# Side-chain swaps in an antibody Fv against a Megasphaera helix-turn-helix protein

The starting design was an antibody Fv, with heavy-chain and light-chain variable domains, modelled against a DNA-binding helix-turn-helix protein from Megasphaera. All structures and binding changes were computed, and none was confirmed by measurement.

Target sequence: MPKVNLEFIKKRRKELHITQAEMATALGLSSSSGYNHYENGNRRFTANIMPMMAKILKCSIENLYT

Starting Fv: VH: QVQLQQPGAELVKPGASVKLSCKASGYTFTDYLMHWVKQRPGRGLEWIGRIKPDDGGAAYNEKFKSKATLQVDKPSSTAYMQLSSLTSEDSAVYYCARSDGENPTIIDYWGQGTTLTVSS VL: QAVVTQESALTTSPGETVTLTCRSSTGAVTTGNAANWVQEKPDHLFTGLIGGTSNRIPGVPARFSGSLIGDKAALTITGGQTEDEAIYFCALFEVPHWVFGGGTKLTVL

Predicted starting complex, target first:
Amino acid sequence: MPKVNLEFIKKRRKELHITQAEMATALGLSSSSGYNHYENGNRRFTANIMPMMAKILKCSIENLYT
Amino acid sequence: QVQLQQPGAELVKPGASVKLSCKASGYTFTDYLMHWVKQRPGRGLEWIGRIKPDDGGAAYNEKFKSKATLQVDKPSSTAYMQLSSLTSEDSAVYYCARSDGENPTIIDYWGQGTTLTVSS
Amino acid sequence: QAVVTQESALTTSPGETVTLTCRSSTGAVTTGNAANWVQEKPDHLFTGLIGGTSNRIPGVPARFSGSLIGDKAALTITGGQTEDEAIYFCALFEVPHWVFGGGTKLTVL
Repeated sequence: MPKVNLEFIKKRRKELHITQAEMATALGLSSSSGYNHYENGNRRFTANIMPMMAKILKCSIENLYT
Repeated sequence: QVQLQQPGAELVKPGASVKLSCKASGYTFTDYLMHWVKQRPGRGLEWIGRIKPDDGGAAYNEKFKSKATLQVDKPSSTAYMQLSSLTSEDSAVYYCARSDGENPTIIDYWGQGTTLTVSS
Repeated sequence: QAVVTQESALTTSPGETVTLTCRSSTGAVTTGNAANWVQEKPDHLFTGLIGGTSNRIPGVPARFSGSLIGDKAALTITGGQTEDEAIYFCALFEVPHWVFGGGTKLTVL
């Protein structure tokens, strides 16, 4: 069963010089701390967000999973 | 009160480099991103990039990656933009503007701009 | 590369309501584009009005409001005043980059 690759997401975000607050805005999240909870694994990314994540991180949806 | 102070004008020769300054006051410098914007007559506004003062992390418009370098000096609350290999295309007014680190997509205060003239 | 398009010029009268629009070449403008509106008055005086689509910046008169209308961002000036004669730029966030529109010259007669 595929699992979200948090290490890739964090690394890719930093490579693109995107802050967590900027990610939160682009994803329609209410705050940067809300995004931080997802990226730290304290909360699971929803399936609805993953296509936009792939667009923002300039990668395939498959890249977001192990 | 929030102020972003920029020198009014700079005159430089082609091929040189220049370092434009933006001195911030009236707020906690490291809590806000600093943006740089270019304005030429009839050409509108172009976003150059922004820098996060607490760690120096910068993002650039691809068009300006080889032209501009953003820096900060935290002790003096001053942001800098260095422009290299100047040509007449770099003659413009350059603004700094800030956005909140927690709400980075609200650009609220603008400097008065520095008019850069690149001339022989 | 996104192109952001605004009306080149609009004319209004004191007391009238006018709406400026901001369109993206890449698709419908959403809250993720965090539209900003900035006012330029003579001598390069820039004042932020709206950020994050609809958030009025503190100190900005209540007659300025931001919204999404259809597939565009919009700045509405309700009961415009002669002092509102200016150039208005929108900027759209394409994370982590910004793209400015060409600006709308608003004349108040």

Residues are numbered sequentially along each chain, and heavy-chain or light-chain always denotes the antibody. The Fv sat on a target loop (His17 to Thr19) and the helix after it. Heavy-chain Arg50 hydrogen-bonded to the backbone of target His17 and formed a salt bridge with Glu22, while heavy-chain Lys52 lay against target Thr19. In CDR-H3, Glu102 hydrogen-bonded to target Ser32, Pro104 rested on Ala21 and Glu22, and Thr105 met Thr25. In CDR-L3, Phe93 covered target Glu22 and Thr25, Val95 nestled among Ile18, Glu22, Ala26 and Ile56, and Pro96 touched Ile18.

Each mutant was built from and compared with the reference, the best design up to that point.

## Heavy-chain L33F and light-chain H97T

For heavy-chain L33F with light-chain H97T, the prediction was that binding went up. In CDR-H1, Leu33 had only grazed target Glu22, whereas Phe33 packed against both Thr19 and Glu22. The broader ring probably filled space that leucine left open. Light-chain position 97 had no lasting contact in either form, though a contribution from it could not be excluded. Both swaps entered the reference.

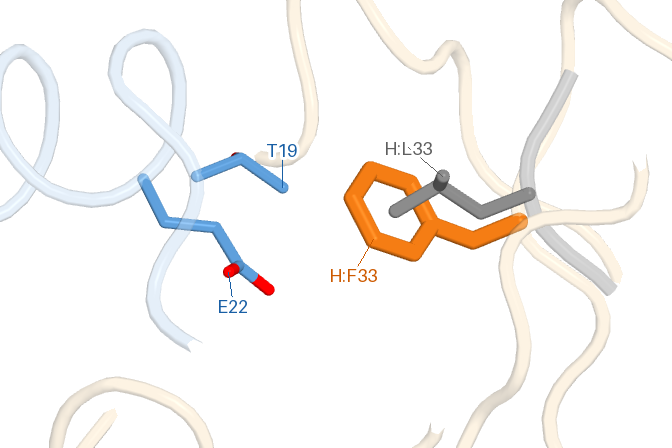
Heavy-chain L33F beside target Thr19 and Glu22, with the old side chain gray, the new one orange and target residues blue. In every panel, a dashed line is a polar contact in that particular model; the text follows the consensus of the predictions, so the two can differ.

## Heavy-chain A58H and G101T

Heavy-chain A58H with G101T improved predicted binding. Position 58 in CDR-H2 brushed target His17 before and after, and position 101 in CDR-H3 likewise stayed at the edge of Ala21. The contacts did not explain the gain. Both swaps were carried forward.

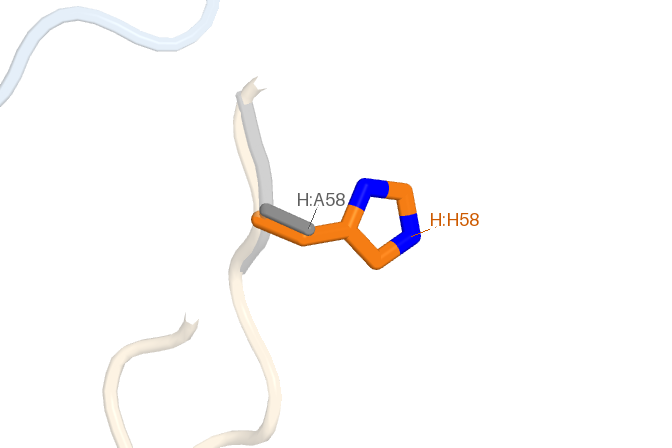
Heavy-chain A58H, with no target residue near enough to be drawn.

## Heavy-chain R50K and P104R

Heavy-chain R50K with P104R produced a large computed loss. Lys50 kept the salt bridge to target Glu22 but lacked the hydrogen bond to the His17 backbone, consistent with arginine's branched guanidinium serving both partners more easily than a single amine. Arg104 gave up proline's packing on target Ala21 and Glu22 and merely skimmed Thr25. Heavy-chain Glu102 and Thr105 lost their contacts too, suggesting a disturbed CDR-H3. Neither swap was kept.

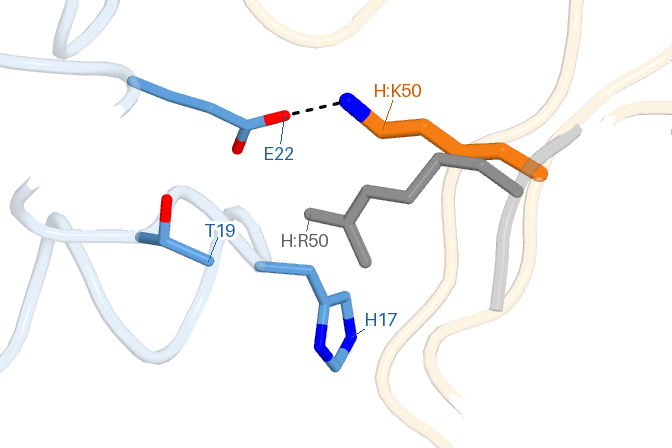
Heavy-chain R50K with target His17, Thr19 and Glu22.

## Light-chain F93L and P96L

The predicted effect of light-chain F93L with P96L was strongly detrimental. Leu93 held target Thr25 but no longer covered Glu22. Leu96 extended beyond Ile18 to Glu22, Ala26 and Ile56, while light-chain Val95 lost Ile18, Glu22 and Ala26 and picked up Lys55. The leucine at 96 thus appeared to displace its neighbor from a patch that was already occupied. The reference stood.

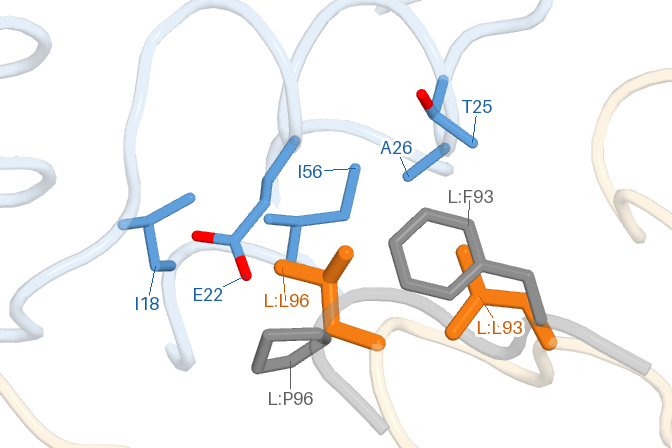
Light-chain P96L and F93L with target Ile18, Glu22, Thr25, Ala26 and Ile56, the old binder overlaid on the new pose.

## Heavy-chain F33A and R50I, light-chain V95P

The mutant combining heavy-chain F33A and R50I with light-chain V95P was modelled as a much weaker binder. Ala33 lost the ring's packing on target Thr19 and Glu22. Ile50, with no polar side-chain group, made neither of arginine's bonds and only skirted Thr25 and Gly28. Light-chain Pro95 lay on target Lys55 and Ile56, away from Ile18, Glu22 and Ala26. The Fv adopted a different pose, perhaps because several anchors went at once, and the mutant was dropped.

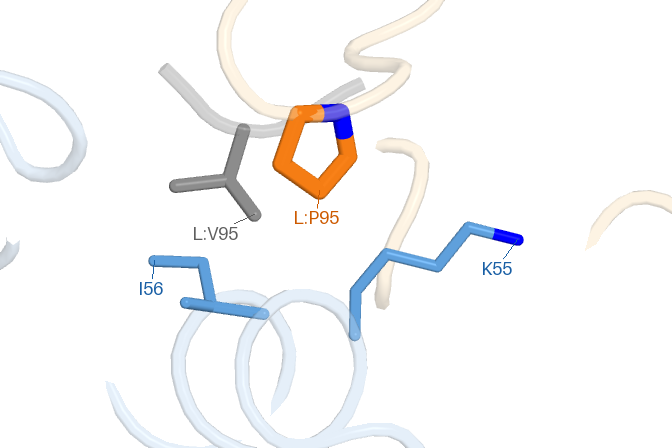
Light-chain V95P with target Lys55 and Ile56, the old binder overlaid on the new pose.

## Heavy-chain F33L, H58A and D100N

By the model's reckoning, heavy-chain F33L, H58A and D100N together bound more weakly than the reference. Restoring Leu33 reduced the packing on target Thr19 and Glu22 to a glancing touch on Glu22. Position 58 stayed marginal to target His17, and position 100 had no stable contact either way. This supported a role for the ring at 33 without isolating it. The swaps were discarded.

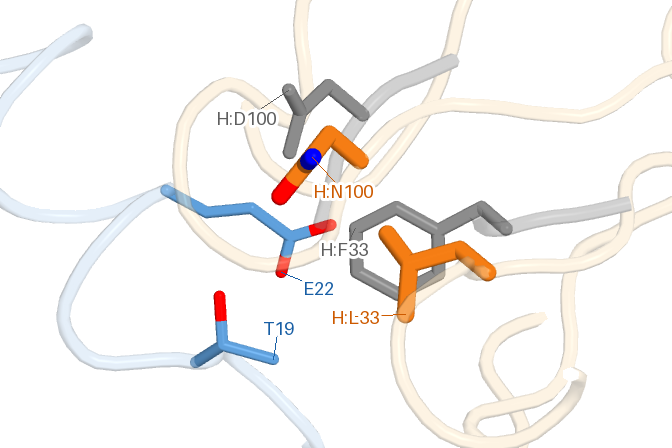
Heavy-chain F33L and D100N with target Thr19 and Glu22.

## Heavy-chain F33A and P104I

For heavy-chain F33A with P104I, predicted binding fell sharply. Ala33 again left target Thr19 and Glu22 without the ring. Ile104 packed on Glu22 and Thr25 in place of Ala21 and Glu22, and lacked proline's backbone constraint. Staying hydrophobic at 104 did not rescue the pair, which was set aside.

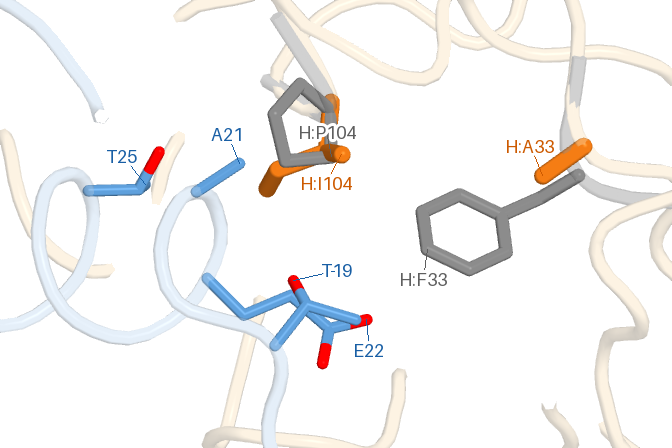
Heavy-chain P104I and F33A with target Thr19, Ala21, Glu22 and Thr25.

## Heavy-chain A59E and P104V, light-chain G32T

Heavy-chain A59E and P104V with light-chain G32T greatly impaired modelled binding. Val104 kept target Ala21 and Glu22 and added Thr25. In CDR-L1, Thr32 packed on target Ala26, which glycine had only brushed, while heavy-chain Glu59 remained peripheral, near target Leu16 and His17. However, heavy-chain Phe33 lost its packing on Glu22. The added contacts may have come at the expense of the central fit, and the reference was retained.

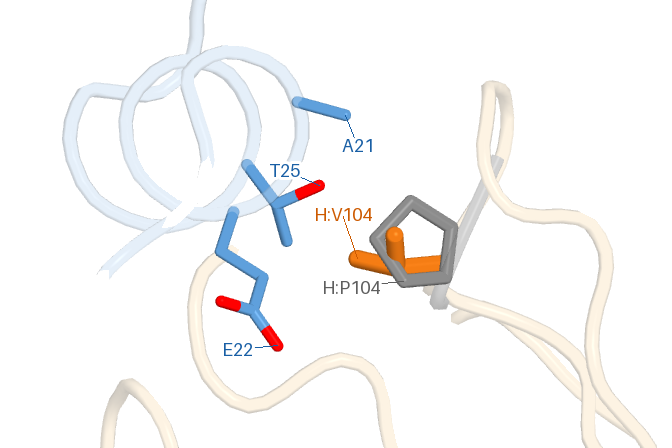
Heavy-chain P104V with target Ala21, Glu22 and Thr25.

## Heavy-chain E102R, I106R and I107L

Heavy-chain E102R, I106R and I107L together gave a computed gain. Arg102 surrendered the hydrogen bond to target Ser32 and only grazed Ala21 and Ser32. Positions 106 and 107 made no persistent contact before or after. Direct contacts therefore offered no explanation, although a more positive CDR-H3 might have suited the region around acidic target Glu22. All three swaps joined the reference.

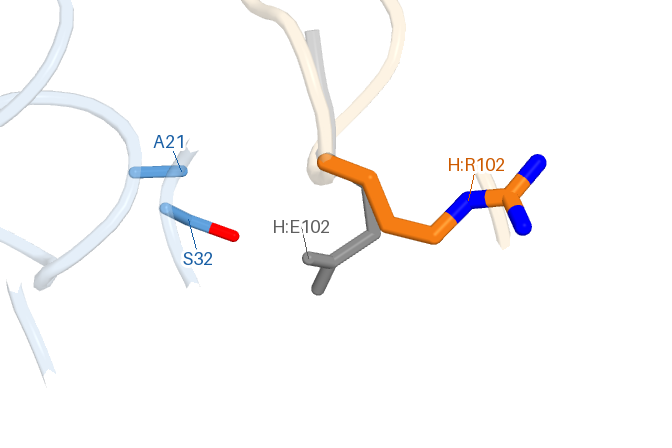
Heavy-chain E102R with target Ala21 and Ser32.

## Light-chain V95I and P96R

Light-chain V95I with P96R was predicted to be highly detrimental. Ile95 kept target Ile56 and met Lys55, but left Ile18, Glu22 and Ala26. Arg96 packed on target Ile18, Ile56 and Lys58 and hydrogen-bonded to the backbones of Lys55 and Ile56, and light-chain Phe93 gained Ala26. These additions seemingly did not offset the displacement of residue 95 and the positive charge placed beside target Lys58. The pair was rejected.

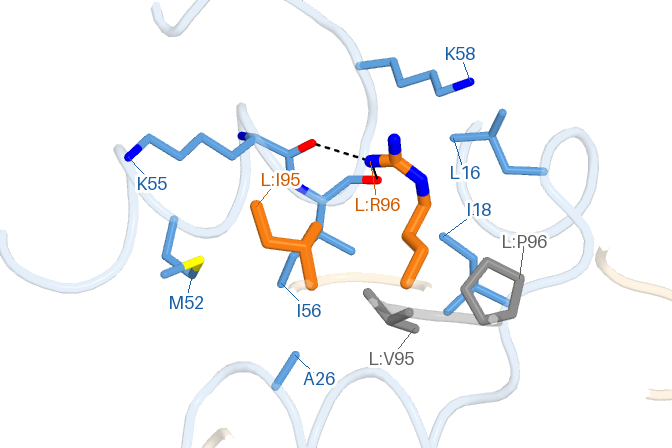
Light-chain P96R and V95I with target Leu16, Ile18, Ala26, Met52, Lys55, Ile56 and Lys58.

## Heavy-chain K52L and A59R

The heavy-chain K52L and A59R mutant was expected to bind far more weakly. The shorter Leu52 lost lysine's packing on target Thr19. Arg59, replacing an alanine that had just brushed target His17, hydrogen-bonded to the Leu16 backbone but approached Lys58. Lost packing and charge repulsion plausibly outweighed the new bond, so the reference was unchanged.

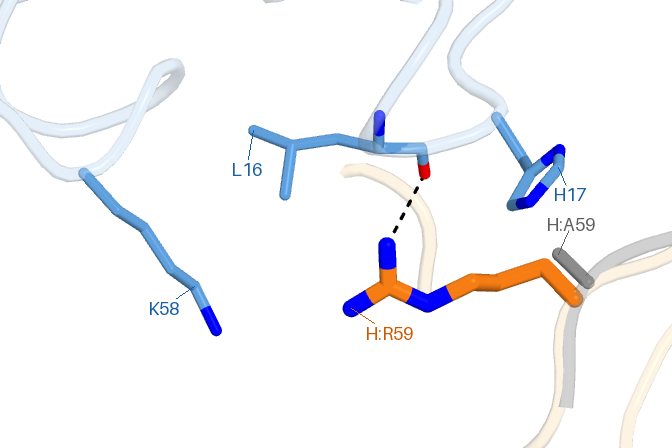
Heavy-chain A59R with target Leu16, His17 and Lys58.

## Light-chain G32H and F93K

In the model, light-chain G32H with F93K bound less well than the reference. Where glycine had made only fringe contacts, His32 hydrogen-bonded to the backbone of target Ala26 and packed on Ala26, Leu27 and Met52. Light-chain Pro96 also gained target His17. Lys93, however, hardly reached Glu22 and left Thr25, suggesting that the new peripheral contacts could not replace the aromatic ring. Neither swap was adopted.

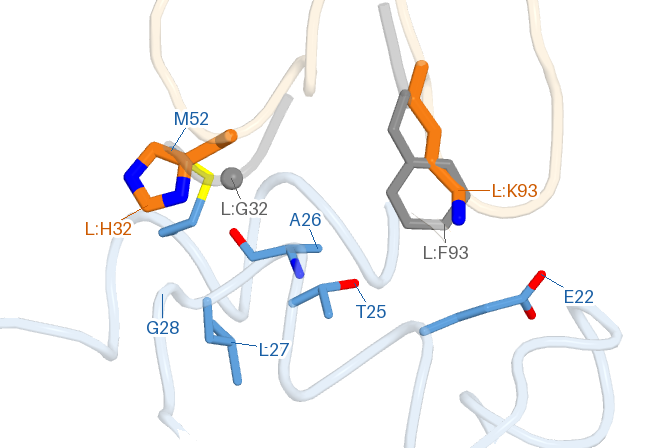
Light-chain G32H and F93K with target Glu22, Thr25, Ala26, Leu27, Gly28 and Met52.

## Heavy-chain T101I, light-chain G32S and F93I

For heavy-chain T101I with light-chain G32S and F93I, predicted binding went down. Heavy-chain Ile101 stayed marginal to target Ala21. Light-chain Ser32 packed on target Ala26 and Met52, heavy-chain Pro104 gained Thr25, and light-chain Pro96 gained His17. Yet light-chain Ile93 lost steady contact with the target, and Val95 let go of Ile56. A branched aliphatic side chain appeared a poor substitute for the flat ring at 93. The mutant was not kept.

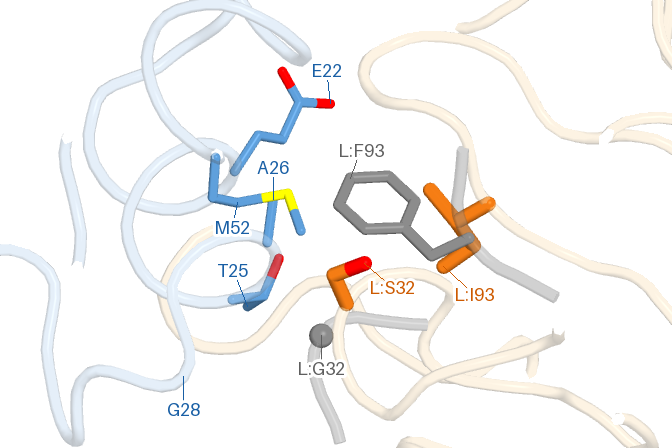
Light-chain G32S and F93I with target Glu22, Thr25, Ala26, Gly28 and Met52.

## Heavy-chain F33Y and T105S

Heavy-chain F33Y with T105S left computed binding about the same. Tyr33 preserved the ring's packing on target Thr19 and Glu22 and added a hydrogen bond to Thr19. Ser105, lacking threonine's methyl group, retained only a faint touch on target Thr25. The effects may have cancelled, or both may have been small. The reference stayed in place.

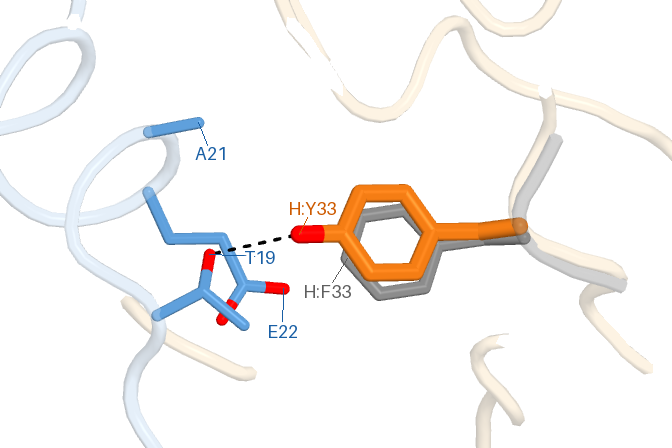
Heavy-chain F33Y with target Thr19, Ala21 and Glu22.

## Heavy-chain A59H and P104H, light-chain F93K

Heavy-chain A59H and P104H with light-chain F93K gave a large predicted loss. His104 packed on target Ala21, Glu22 and Thr25 and hydrogen-bonded to Thr25 and the Ala21 backbone. Light-chain Lys93 this time packed and formed a salt bridge with target Glu22, though it left Thr25, while heavy-chain His59 only skimmed Leu16 and Lys58. Heavy-chain Thr105 lost target Thr25, and light-chain Val95 lost Ile56. The new polar bonds may not have repaid the lost packing and the cost of shedding water. The swaps were dropped.

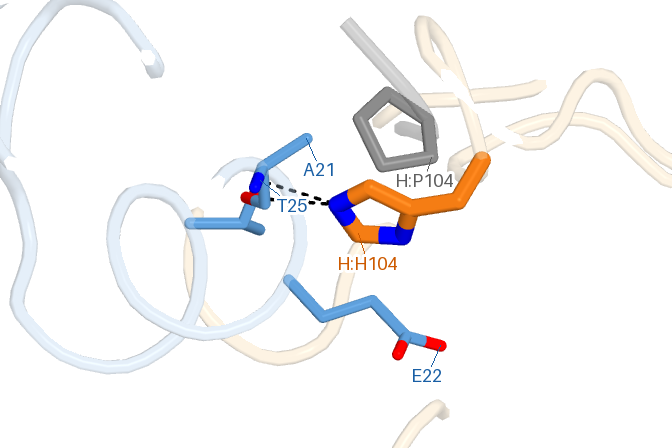
Heavy-chain P104H with target Ala21, Glu22 and Thr25.

## The final design

The best design carried heavy-chain L33F, A58H, G101T, E102R, I106R and I107L with light-chain H97T. It was predicted to bind far better than the starting Fv, with a confidently modelled interface.

Final Fv: VH: QVQLQQPGAELVKPGASVKLSCKASGYTFTDYFMHWVKQRPGRGLEWIGRIKPDDGGHAYNEKFKSKATLQVDKPSSTAYMQLSSLTSEDSAVYYCARSDTRNPTRLDYWGQGTTLTVSS VL: QAVVTQESALTTSPGETVTLTCRSSTGAVTTGNAANWVQEKPDHLFTGLIGGTSNRIPGVPARFSGSLIGDKAALTITGGQTEDEAIYFCALFEVPTWVFGGGTKLTVL

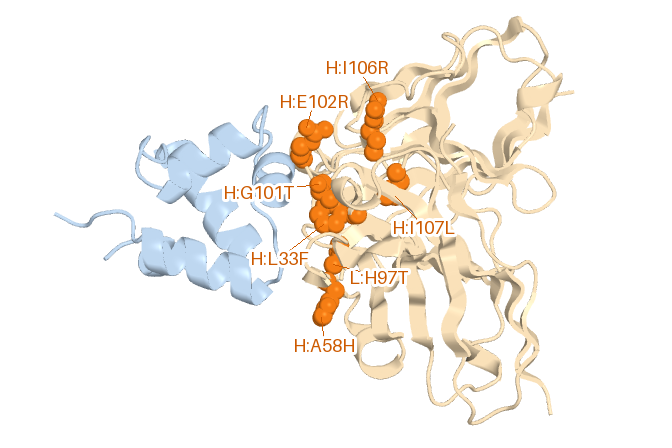
The final complex, with the target pale blue, the binder pale orange and side chains that differ from the start as orange spheres.

## What the predictions favored at this target

Because swaps always came in groups, preferences at single positions remained inferences. The predictions favored close packing around target Glu22, with heavy-chain Arg50 pairing with its charge and bonding to the His17 backbone. They favored aromatic rings on either side: phenylalanine, or possibly tyrosine, at heavy-chain 33 over target Thr19 and Glu22, and phenylalanine at light-chain 93 over Glu22 and Thr25.

Compact side chains suited the rest of the helix and the adjoining hydrophobic patch. These were heavy-chain Pro104 on target Ala21 and Glu22, heavy-chain Thr105 on Thr25, and light-chain Val95 and Pro96 at the patch formed by Ile18, Ala26 and Ile56. The long heavy-chain Lys52 covered target Thr19, whereas the hydrogen bond to Ser32 appeared dispensable.

The predictions disfavored mutants that replaced either proline, removed either aromatic ring, pushed light-chain residue 95 off its patch or brought arginine near target Lys58. Extra hydrogen bonds and peripheral contacts did not compensate when the central packing was disturbed.